# A nanobody against a bacterial RelE/ParE-like toxin

A lone tryptophan stands out in the site we are about to explore, a surface of helices rich in charged side chains beside the chain's N-terminal stretch. It belongs to our target, a bacterial RelE/ParE-like protein, the toxin component of a toxin-antitoxin system. Every structure and every effect on binding here is computed, and none is measured.

Here is the target: MPIQHKIYPEARRRMIDIWHYTDKKWGEQQADKYIRGIYNAIEKASESKYLWRKVEHEEIKGIFYIIYQYHHIFFRELSEGRLGVVNVLHSRMDIPSRLKESIE

And here is our starting nanobody: QVQLVESGGRLVQTGGSLRLSCAASGDIFRILYIGWFRQAPGKEREFVAAIYWSSDRTYYADSVAGRFTISRDNAKNTVALQMNSLKPEDTAIYYCAANDILGEWGEYAYWGQGTQVTVSS

In silico complex, binder last:
Amino acid sequence: MPIQHKIYPEARRRMIDIWHYTDKKWGEQQADKYIRGIYNAIEKASESKYLWRKVEHEEIKGIFYIIYQYHHIFFRELSEGRLGVVNVLHSRMDIPSRLKESIE
Amino acid sequence: QVQLVESGGRLVQTGGSLRLSCAASGDIFRILYIGWFRQAPGKEREFVAAIYWSSDRTYYADSVAGRFTISRDNAKNTVALQMNSLKPEDTAIYYCAANDILGEWGEYAYWGQGTQVTVSS
Repeated sequence: MPIQHKIYPEARRRMIDIWHYTDKKWGEQQADKYIRGIYNAIEKASESKYLWRKVEHEEIKGIFYIIYQYHHIFFRELSEGRLGVVNVLHSRMDIPSRLKESIE
Repeated sequence: QVQLVESGGRLVQTGGSLRLSCAASGDIFRILYIGWFRQAPGKEREFVAAIYWSSDRTYYADSVAGRFTISRDNAKNTVALQMNSLKPEDTAIYYCAANDILGEWGEYAYWGQGTQVTVSS
């Protein structure tokens, strides 16, 4: 059975928004390529904990991230090697504020 | 936007082998993973095997591990399921299924019509 990482509702919404923005600017193939890149980065992270960076914030615990191009991919560790992706935020967003909303 | 067409299902004897094929067409760049499910009469559909479209990652249900092999041919946009050491309990309609990268992880958005595999004693 494939490892089924969980994409939380906010992260999924953000990925769909990223797809539409990319499609509008550069076309469908580039949008699919970028979203595929995000999924591949999540899979690579699930196999390689040395890639994880920790979110350093006193009100945000147990959240890690990786960077794929212009986005931070935030996730928590779940059972059996799975990741729970809590958000995907552009690197210039107010990350602590948006992360607290998505992990509730 | 993705079409999947299975082929190769037929009647075989216990202990025999069979190779199923799935041809993918349309917007295949939207597929991250593709695989096989099966459904026997009166049972729920169950996962059989899956392969990532762009990598060597494969996954198998415990009931078929070691007997079935999934593979892909990127030049032909096909995925195959080589089934060896077949048992009567492998009798089912086998479905090819693929995700859409905009769908939820673990869900399969595109399904073929199915191909019947029957394993006799």

We number each chain sequentially, without an antibody numbering scheme. That tryptophan is the target's Trp19, and the nanobody's CDR3 loop reaches it and Arg12. CDR1 faces the target's Glu28, Asp32 and Arg36, while CDR2 meets Glu43 and the N-terminus. Each trial makes substitutions in the nanobody and is compared with the running best, initially this starting design.

## Trial 1: G103W

We begin in CDR3 with G103W, which is predicted to destabilize the complex. The backbone of Gly103 hydrogen-bonds to the target's Arg12. With tryptophan there, the model cannot place the binder reliably, so we can only infer that the loop needs glycine's small size or flexibility.

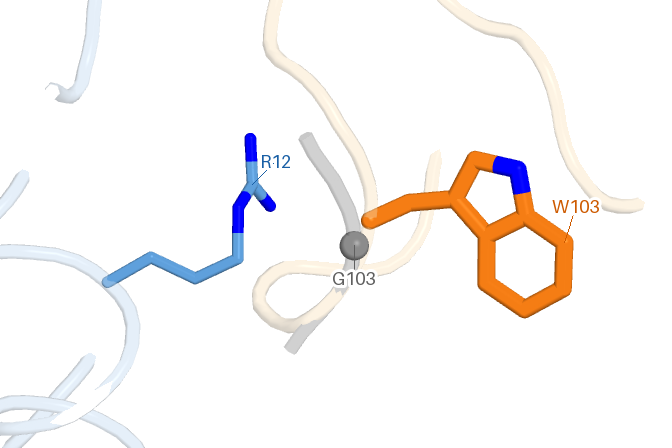
G103W beside the target's Arg12, with the old side chain in gray, the new one in orange and target residues in blue. Each close-up shows one of several predicted models, with close polar atoms joined by dashes; the text follows the consensus of the predictions, so the two can differ.

## Trial 2: R30N and A50F

With R30N in CDR1 and A50F in CDR2, the nanobody is less likely to bind, by the model. Arg30 forms salt bridges with the target's Glu28 and Asp32, and Ala50 just grazes its Pro2. The variant's pose is uncertain, and either the lost charge or the added bulk could be responsible.

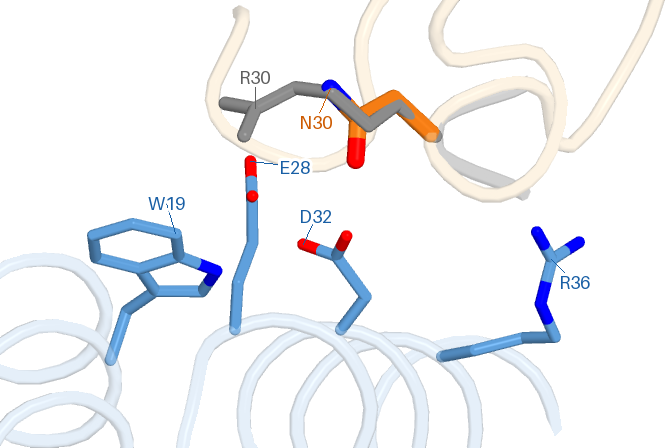
R30N, laid onto the earlier design's pose, with the target's Trp19, Glu28, Asp32 and Arg36.

## Trial 3: F29R

Next comes F29R in CDR1, and predicted affinity falls. Phe29 rests against the target's Gln29 and Asp32, its backbone hydrogen-bonded to Arg36. No dependable pose emerges for the variant, but a positive charge so near that arginine may be unwelcome.

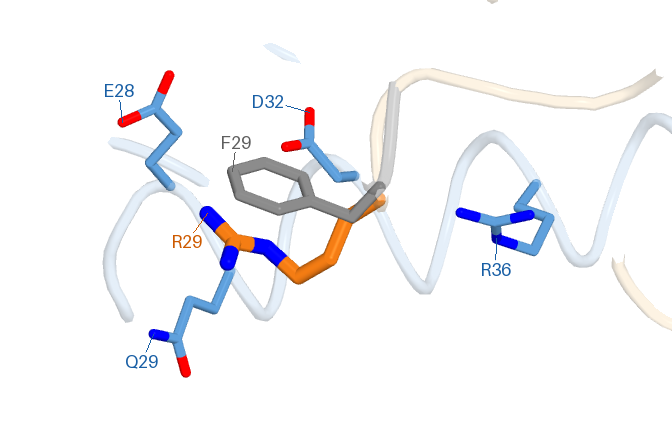
F29R with the target's Glu28, Gln29, Asp32 and Arg36.

## Trial 4: F29L and S54D

Pairing F29L with S54D in CDR2 is predicted to stabilize the complex. Leu29 keeps the contacts with the target's Gln29 and Asp32 and adds Lys33. Where Ser54 only brushed the target's Arg36, Asp54 forms a salt bridge with it and a hydrogen bond to Asn40. The charge pairing is an attractive explanation, though we cannot separate the two substitutions. Both enter the running best.

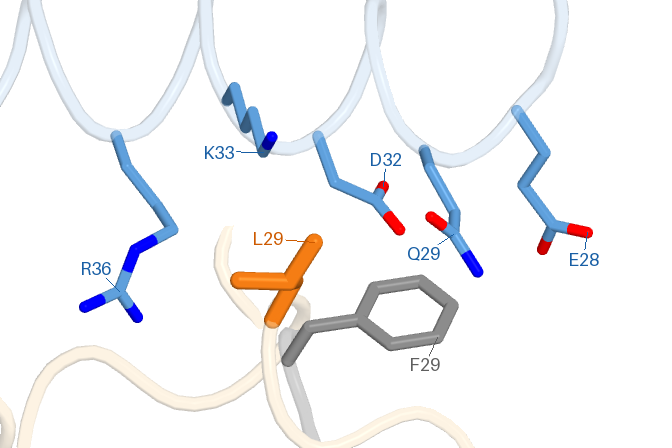
F29L with the target's Gln29, Asp32, Lys33 and Arg36.

## Trial 5: N99I

N99I, in CDR3, is expected to give a weaker binder. Asn99 has no lasting contact with the target, and the variant's placement is uncertain, so the contacts offer no explanation. We keep the running best.

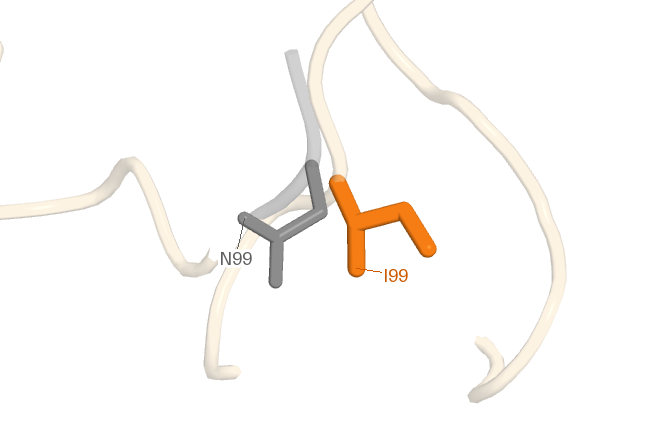
N99I, with no target residue close enough to be drawn.

## Trial 6: I31E and E104D

Together, I31E in CDR1 and E104D in CDR3 are predicted to be highly damaging. The backbone of Ile31 hydrogen-bonds to the target's Arg36, and Glu104 forms a salt bridge with its Arg12. Without a trustworthy pose, we can only speculate: the shorter aspartate may fall short of Arg12, or a charge at position 31 may unsettle CDR1.

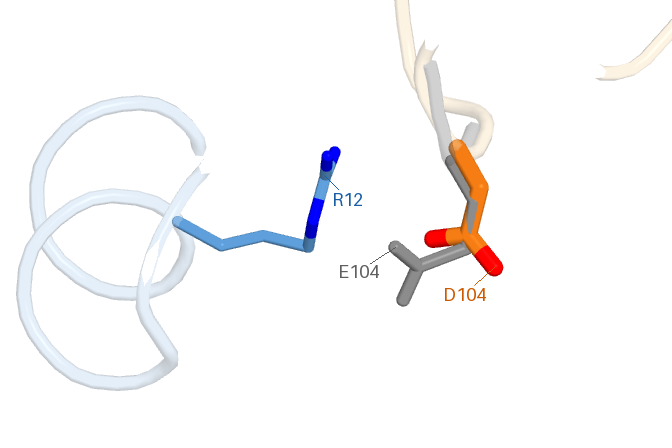
E104D beside the target's Arg12.

## Trial 7: I34M and Y59L

With I34M in CDR1 and Y59L in CDR2, predicted affinity rises. Neither residue at position 34 engages the target consistently. Tyr59 lies against the target's Met1, Pro2 and Ile3, whereas Leu59 touches only Pro2, and the backbone hydrogen bonds from CDR3 to the target's Tyr39 and, through Gly103, to Arg12 disappear. These contacts do not explain the gain, but we carry both substitutions forward.

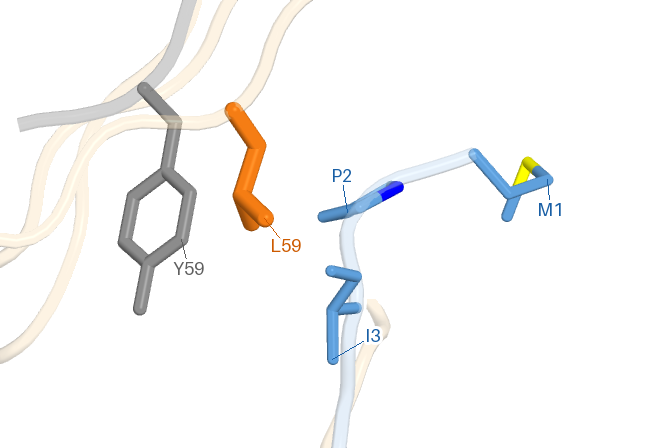
Y59L with the target's Met1, Pro2 and Ile3.

## Trial 8: D27N

D27N, alone in CDR1, is predicted to be advantageous. Asp27 holds a negative charge close to the target's Glu28. Asparagine is similar in shape but neutral, and it hydrogen-bonds to both Glu28 and Asp32. Relief of repulsion is the likely reason, perhaps helped by those bonds. Asn27 joins the running best.

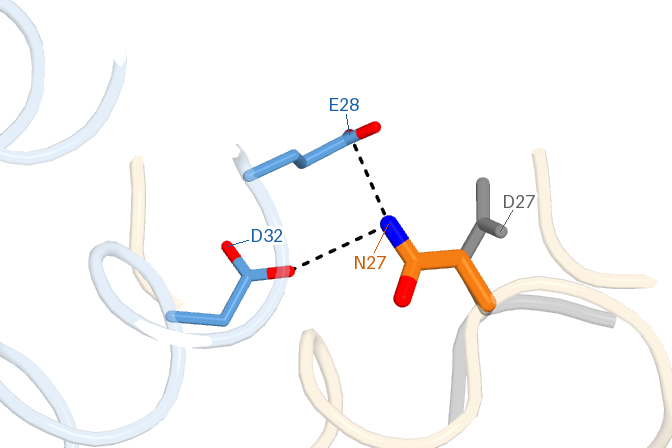
D27N with the target's Glu28 and Asp32.

## Trial 9: Y52G and L59Y

The CDR2 pair Y52G and L59Y makes the nanobody less likely to bind, by the model. Tyr52 leans on the target's Glu43, a contact glycine gives up. The restored Tyr59 hydrogen-bonds to that glutamate and reaches the target's Met1 as well as Pro2. Losing the ring at position 52 may outweigh those gains, although either substitution could carry the cost.

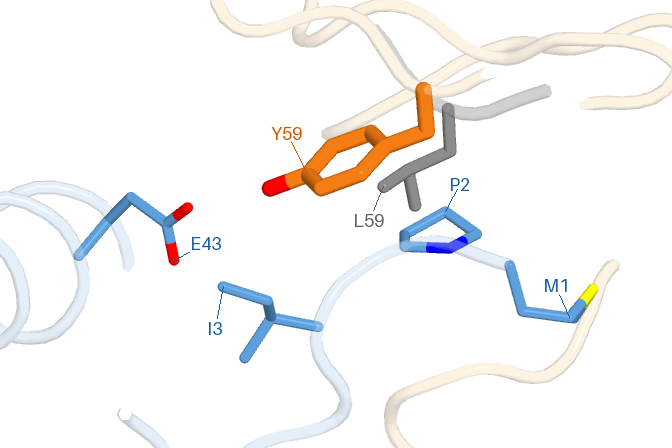
L59Y with the target's Met1, Pro2, Ile3 and Glu43.

## Trial 10: I101Y and Y108H

Back in CDR3, I101Y with Y108H is expected to make a much weaker binder. Ile101 nestles against the target's Asp32, Ile35 and Arg36, while Tyr108 covers its Met1 and Pro2. The model finds no convincing arrangement for the variant. Tyrosine may crowd the helix, or histidine may cover the N-terminus less well.

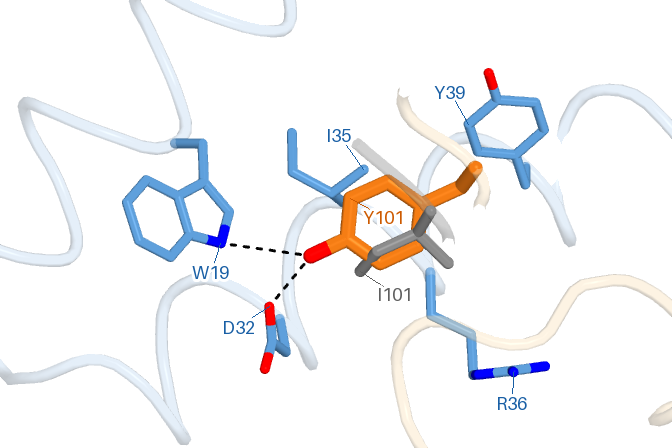
I101Y with the target's Trp19, Asp32, Ile35, Arg36 and Tyr39.

## Trial 11: N99I

We try N99I on the current running best, and predicted affinity falls sharply. Like the asparagine, Ile99 stays clear of the target. Elsewhere, the binder's Asn27 loses its hydrogen bond to the target's Glu28, and Arg57 its salt bridge to Glu47, although CDR3 gains contacts with the target's Tyr39 and His5. The effect appears indirect, perhaps through loop shape.

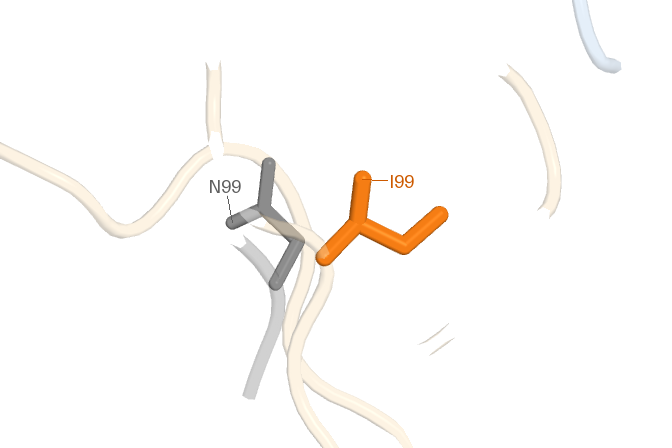
N99I, with no target residue near enough to show.

## Trial 12: L29F and R57Q

Combining L29F in CDR1 with R57Q in CDR2 is predicted to destabilize the complex greatly. Leu29 spans the target's Gln29, Asp32, Lys33 and Arg36, while phenylalanine retains only Arg36. Gln57 hydrogen-bonds to the target's Gln4 and Glu43, but cannot replace arginine's salt bridges to Glu43 and Glu47. Both losses plausibly contribute.

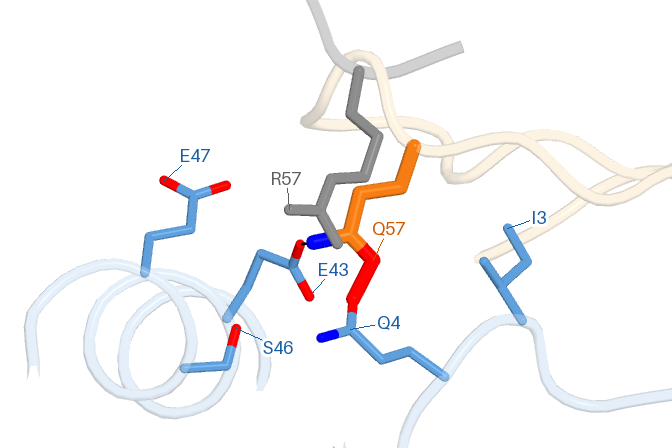
R57Q with the target's Gln4, Glu43 and Glu47.

## Trial 13: L59I and L102R

L59I in CDR2 with L102R in CDR3 leaves the nanobody far less likely to bind, by the model. Ile59 touches the target's Pro2 just as leucine does. Leu102, however, sits against the target's Trp19 with its backbone hydrogen-bonded to Arg12, and arginine keeps neither contact. Suspicion falls on position 102, where a hydrophobic side chain gives way to a positive charge near another arginine.

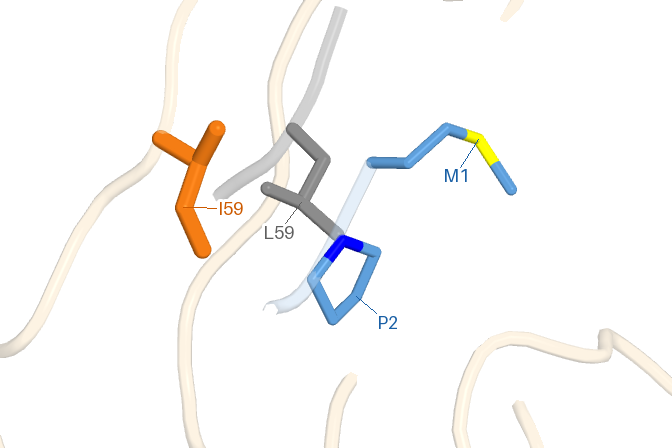
L59I with the target's Met1 and Pro2.

## Trial 14: R30M and G106P

R30M in CDR1 and G106P in CDR3 are predicted to be severely damaging together. Methionine cannot reproduce Arg30's salt bridges to the target's Glu28 and Asp32. Gly106 skims the target's N-terminus, and proline would stiffen the backbone there. The pose is too uncertain to show which matters.

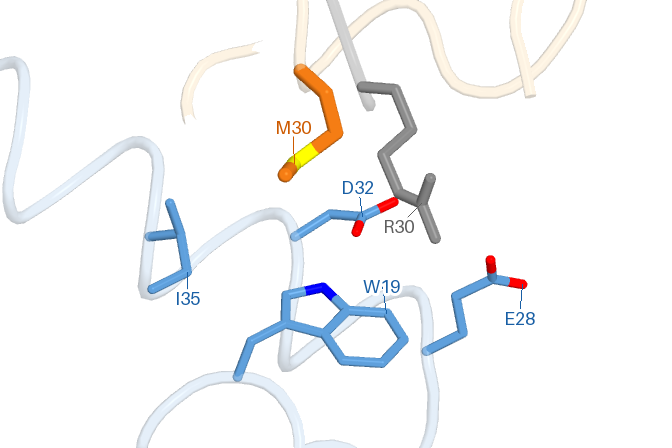
R30M with the target's Trp19, Glu28, Asp32 and Ile35.

## Trial 15: R30A and E104Y

With R30A in CDR1 and E104Y in CDR3, predicted affinity drops steeply. Ala30 scarcely reaches the target's Asp32, and the salt bridges are gone. Tyr104 lies against the target's Arg12, which Glu104 only grazes in the running best, but the variant gains no net benefit. Every replacement of Arg30 has accompanied a predicted loss, suggesting its charge matters, though each came with a second substitution.

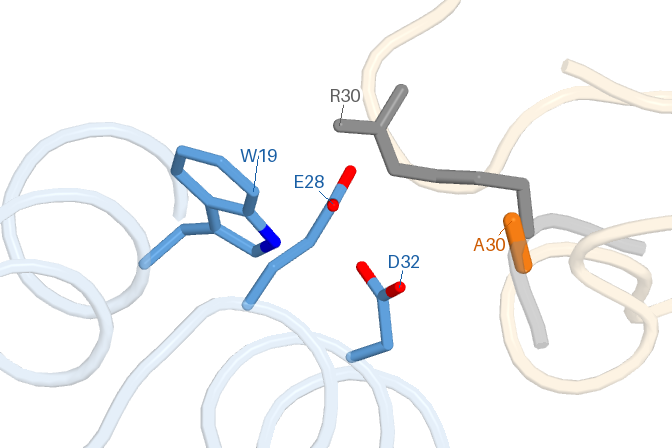
R30A with the target's Trp19, Glu28 and Asp32.

## Trial 16: N27T and L29N

The CDR1 pair N27T and L29N is predicted to be tolerated, with about no change. Thr27 gives up the hydrogen bonds to the target's Glu28 and Asp32. Asn29 covers less of the helix than leucine, but keeps the Asp32 contact and the backbone bond to Arg36. Perhaps position 27 mainly needs to avoid a negative charge. The running best stays.

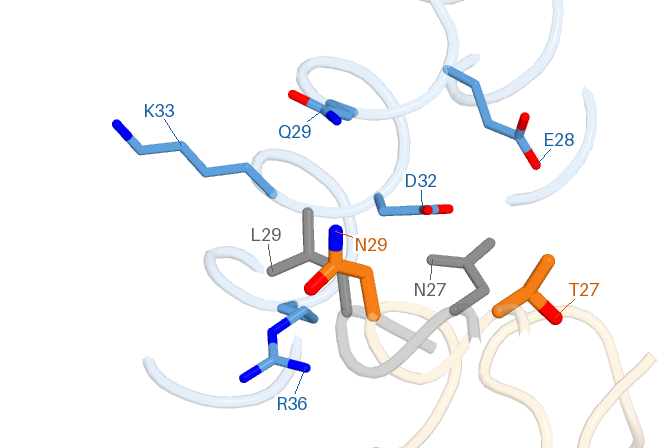
N27T and L29N with the target's Glu28, Gln29, Asp32, Lys33 and Arg36.

## Trial 17: L29F and L59Y

Restoring two starting residues, with L29F and L59Y, is expected to give a far weaker binder. Phe29 touches the target's Gln29, Asp32 and Lys33, but loses Arg36, including the backbone hydrogen bond. Tyr59 keeps the target's Pro2 and adds a hydrogen bond to Glu43. The contacts hardly explain so large a drop, yet the paired trials consistently favor leucine over these rings.

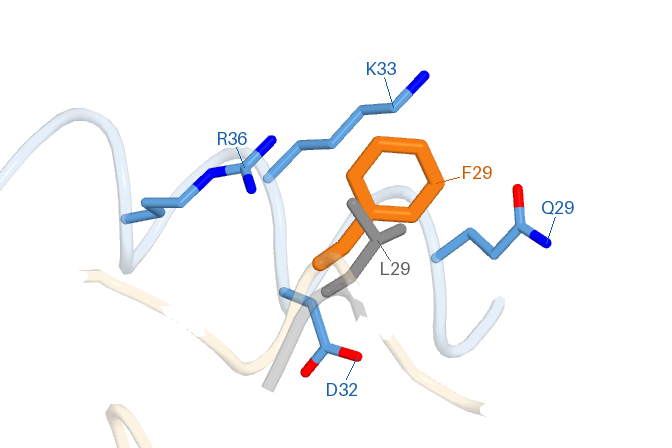
L29F with the target's Gln29, Asp32, Lys33 and Arg36.

## Trial 18: S55G and N99I

S55G in CDR2 together with N99I is predicted to stabilize the complex. Position 55 stays off the target, but Ile99 now meets the target's Gln4. The binder's Tyr33 gains the target's Ile3 and Gln4, and Ala50 gains Ile3, while the Arg30 salt bridge to the target's Glu28 and the Asp54 bond to its Asn40 are lost.

Recall that N99I alone, on this same background, is predicted to be highly damaging. Gly55 therefore makes the difference, perhaps by letting CDR2 relax and the target's N-terminus settle differently. We have not seen S55G alone, and both substitutions are kept.

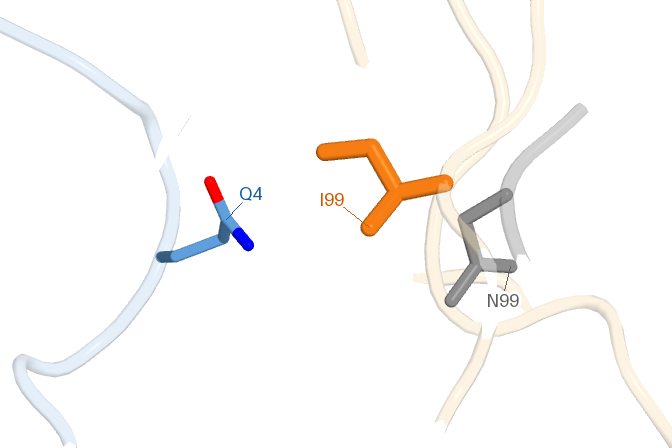
N99I beside the target's Gln4.

## Trial 19: W105F

W105F, in CDR3, is predicted to destabilize the complex severely. Trp105 lies against the target's Pro2, Gln4 and Lys6 and hydrogen-bonds to the backbone of Gln4. The smaller phenylalanine has no ring NH to donate, and touches only Gln4 and His5. The binder's Tyr33 and Ala50 also lose their contacts, despite gains at Phe47 and Leu59, so tryptophan probably helps hold this stretch in place.

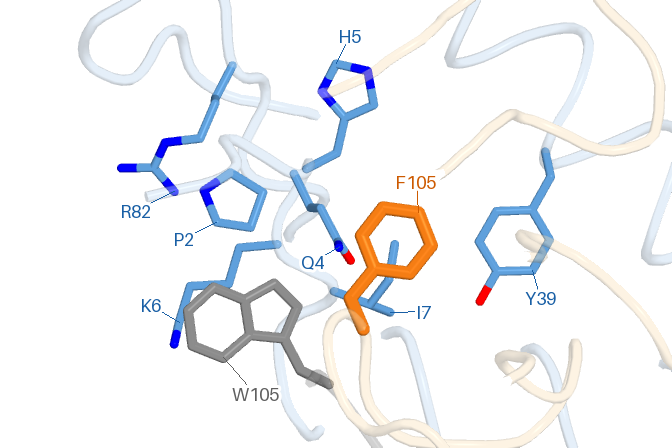
W105F with the target's Pro2, Gln4, His5 and Lys6.

## What this target wants

The overall best is the design from trial 18, carrying D27N, F29L, I34M, S54D, S55G, Y59L and N99I. Its interface is modelled with confidence, and it is expected to be a far stronger binder than the start.

Its sequence is: QVQLVESGGRLVQTGGSLRLSCAASGNILRILYMGWFRQAPGKEREFVAAIYWDGDRTLYADSVAGRFTISRDNAKNTVALQMNSLKPEDTAIYYCAAIDILGEWGEYAYWGQGTQVTVSS

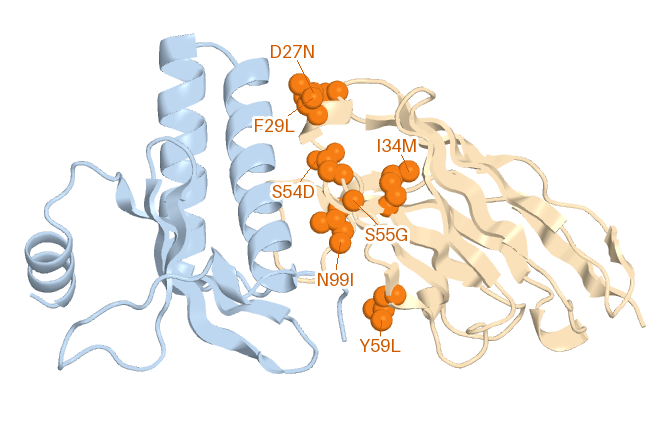
The whole final complex, with the target in pale blue, the binder in pale orange and the side chains that differ from the start as orange spheres.

First, the predictions favor matching the target's charges: Arg30 against its Asp32, Asp54 against its Arg36, Arg57 against its Glu43 and Glu104 against its Arg12. Near the target's Glu28, they prefer a neutral residue at position 27.

Second, they favor moderately sized hydrophobic side chains along the helices, with Ile101 against the target's Ile35 and Leu102 against its Trp19. Leucine suits position 29, where asparagine also appears tolerated, and Tyr52 supplies a ring beside the target's Glu43. Much of this evidence comes from paired substitutions.

Third, they favor enclosing the target's N-terminal stretch with Trp105, supported by Tyr33, Ala50, Leu59 and Ile99, the last only in the company of Gly55.

What they disfavor is a negative charge at binder position 27, arginine at 29 or 102, a bulky residue in place of Gly103, and a smaller ring in place of Trp105.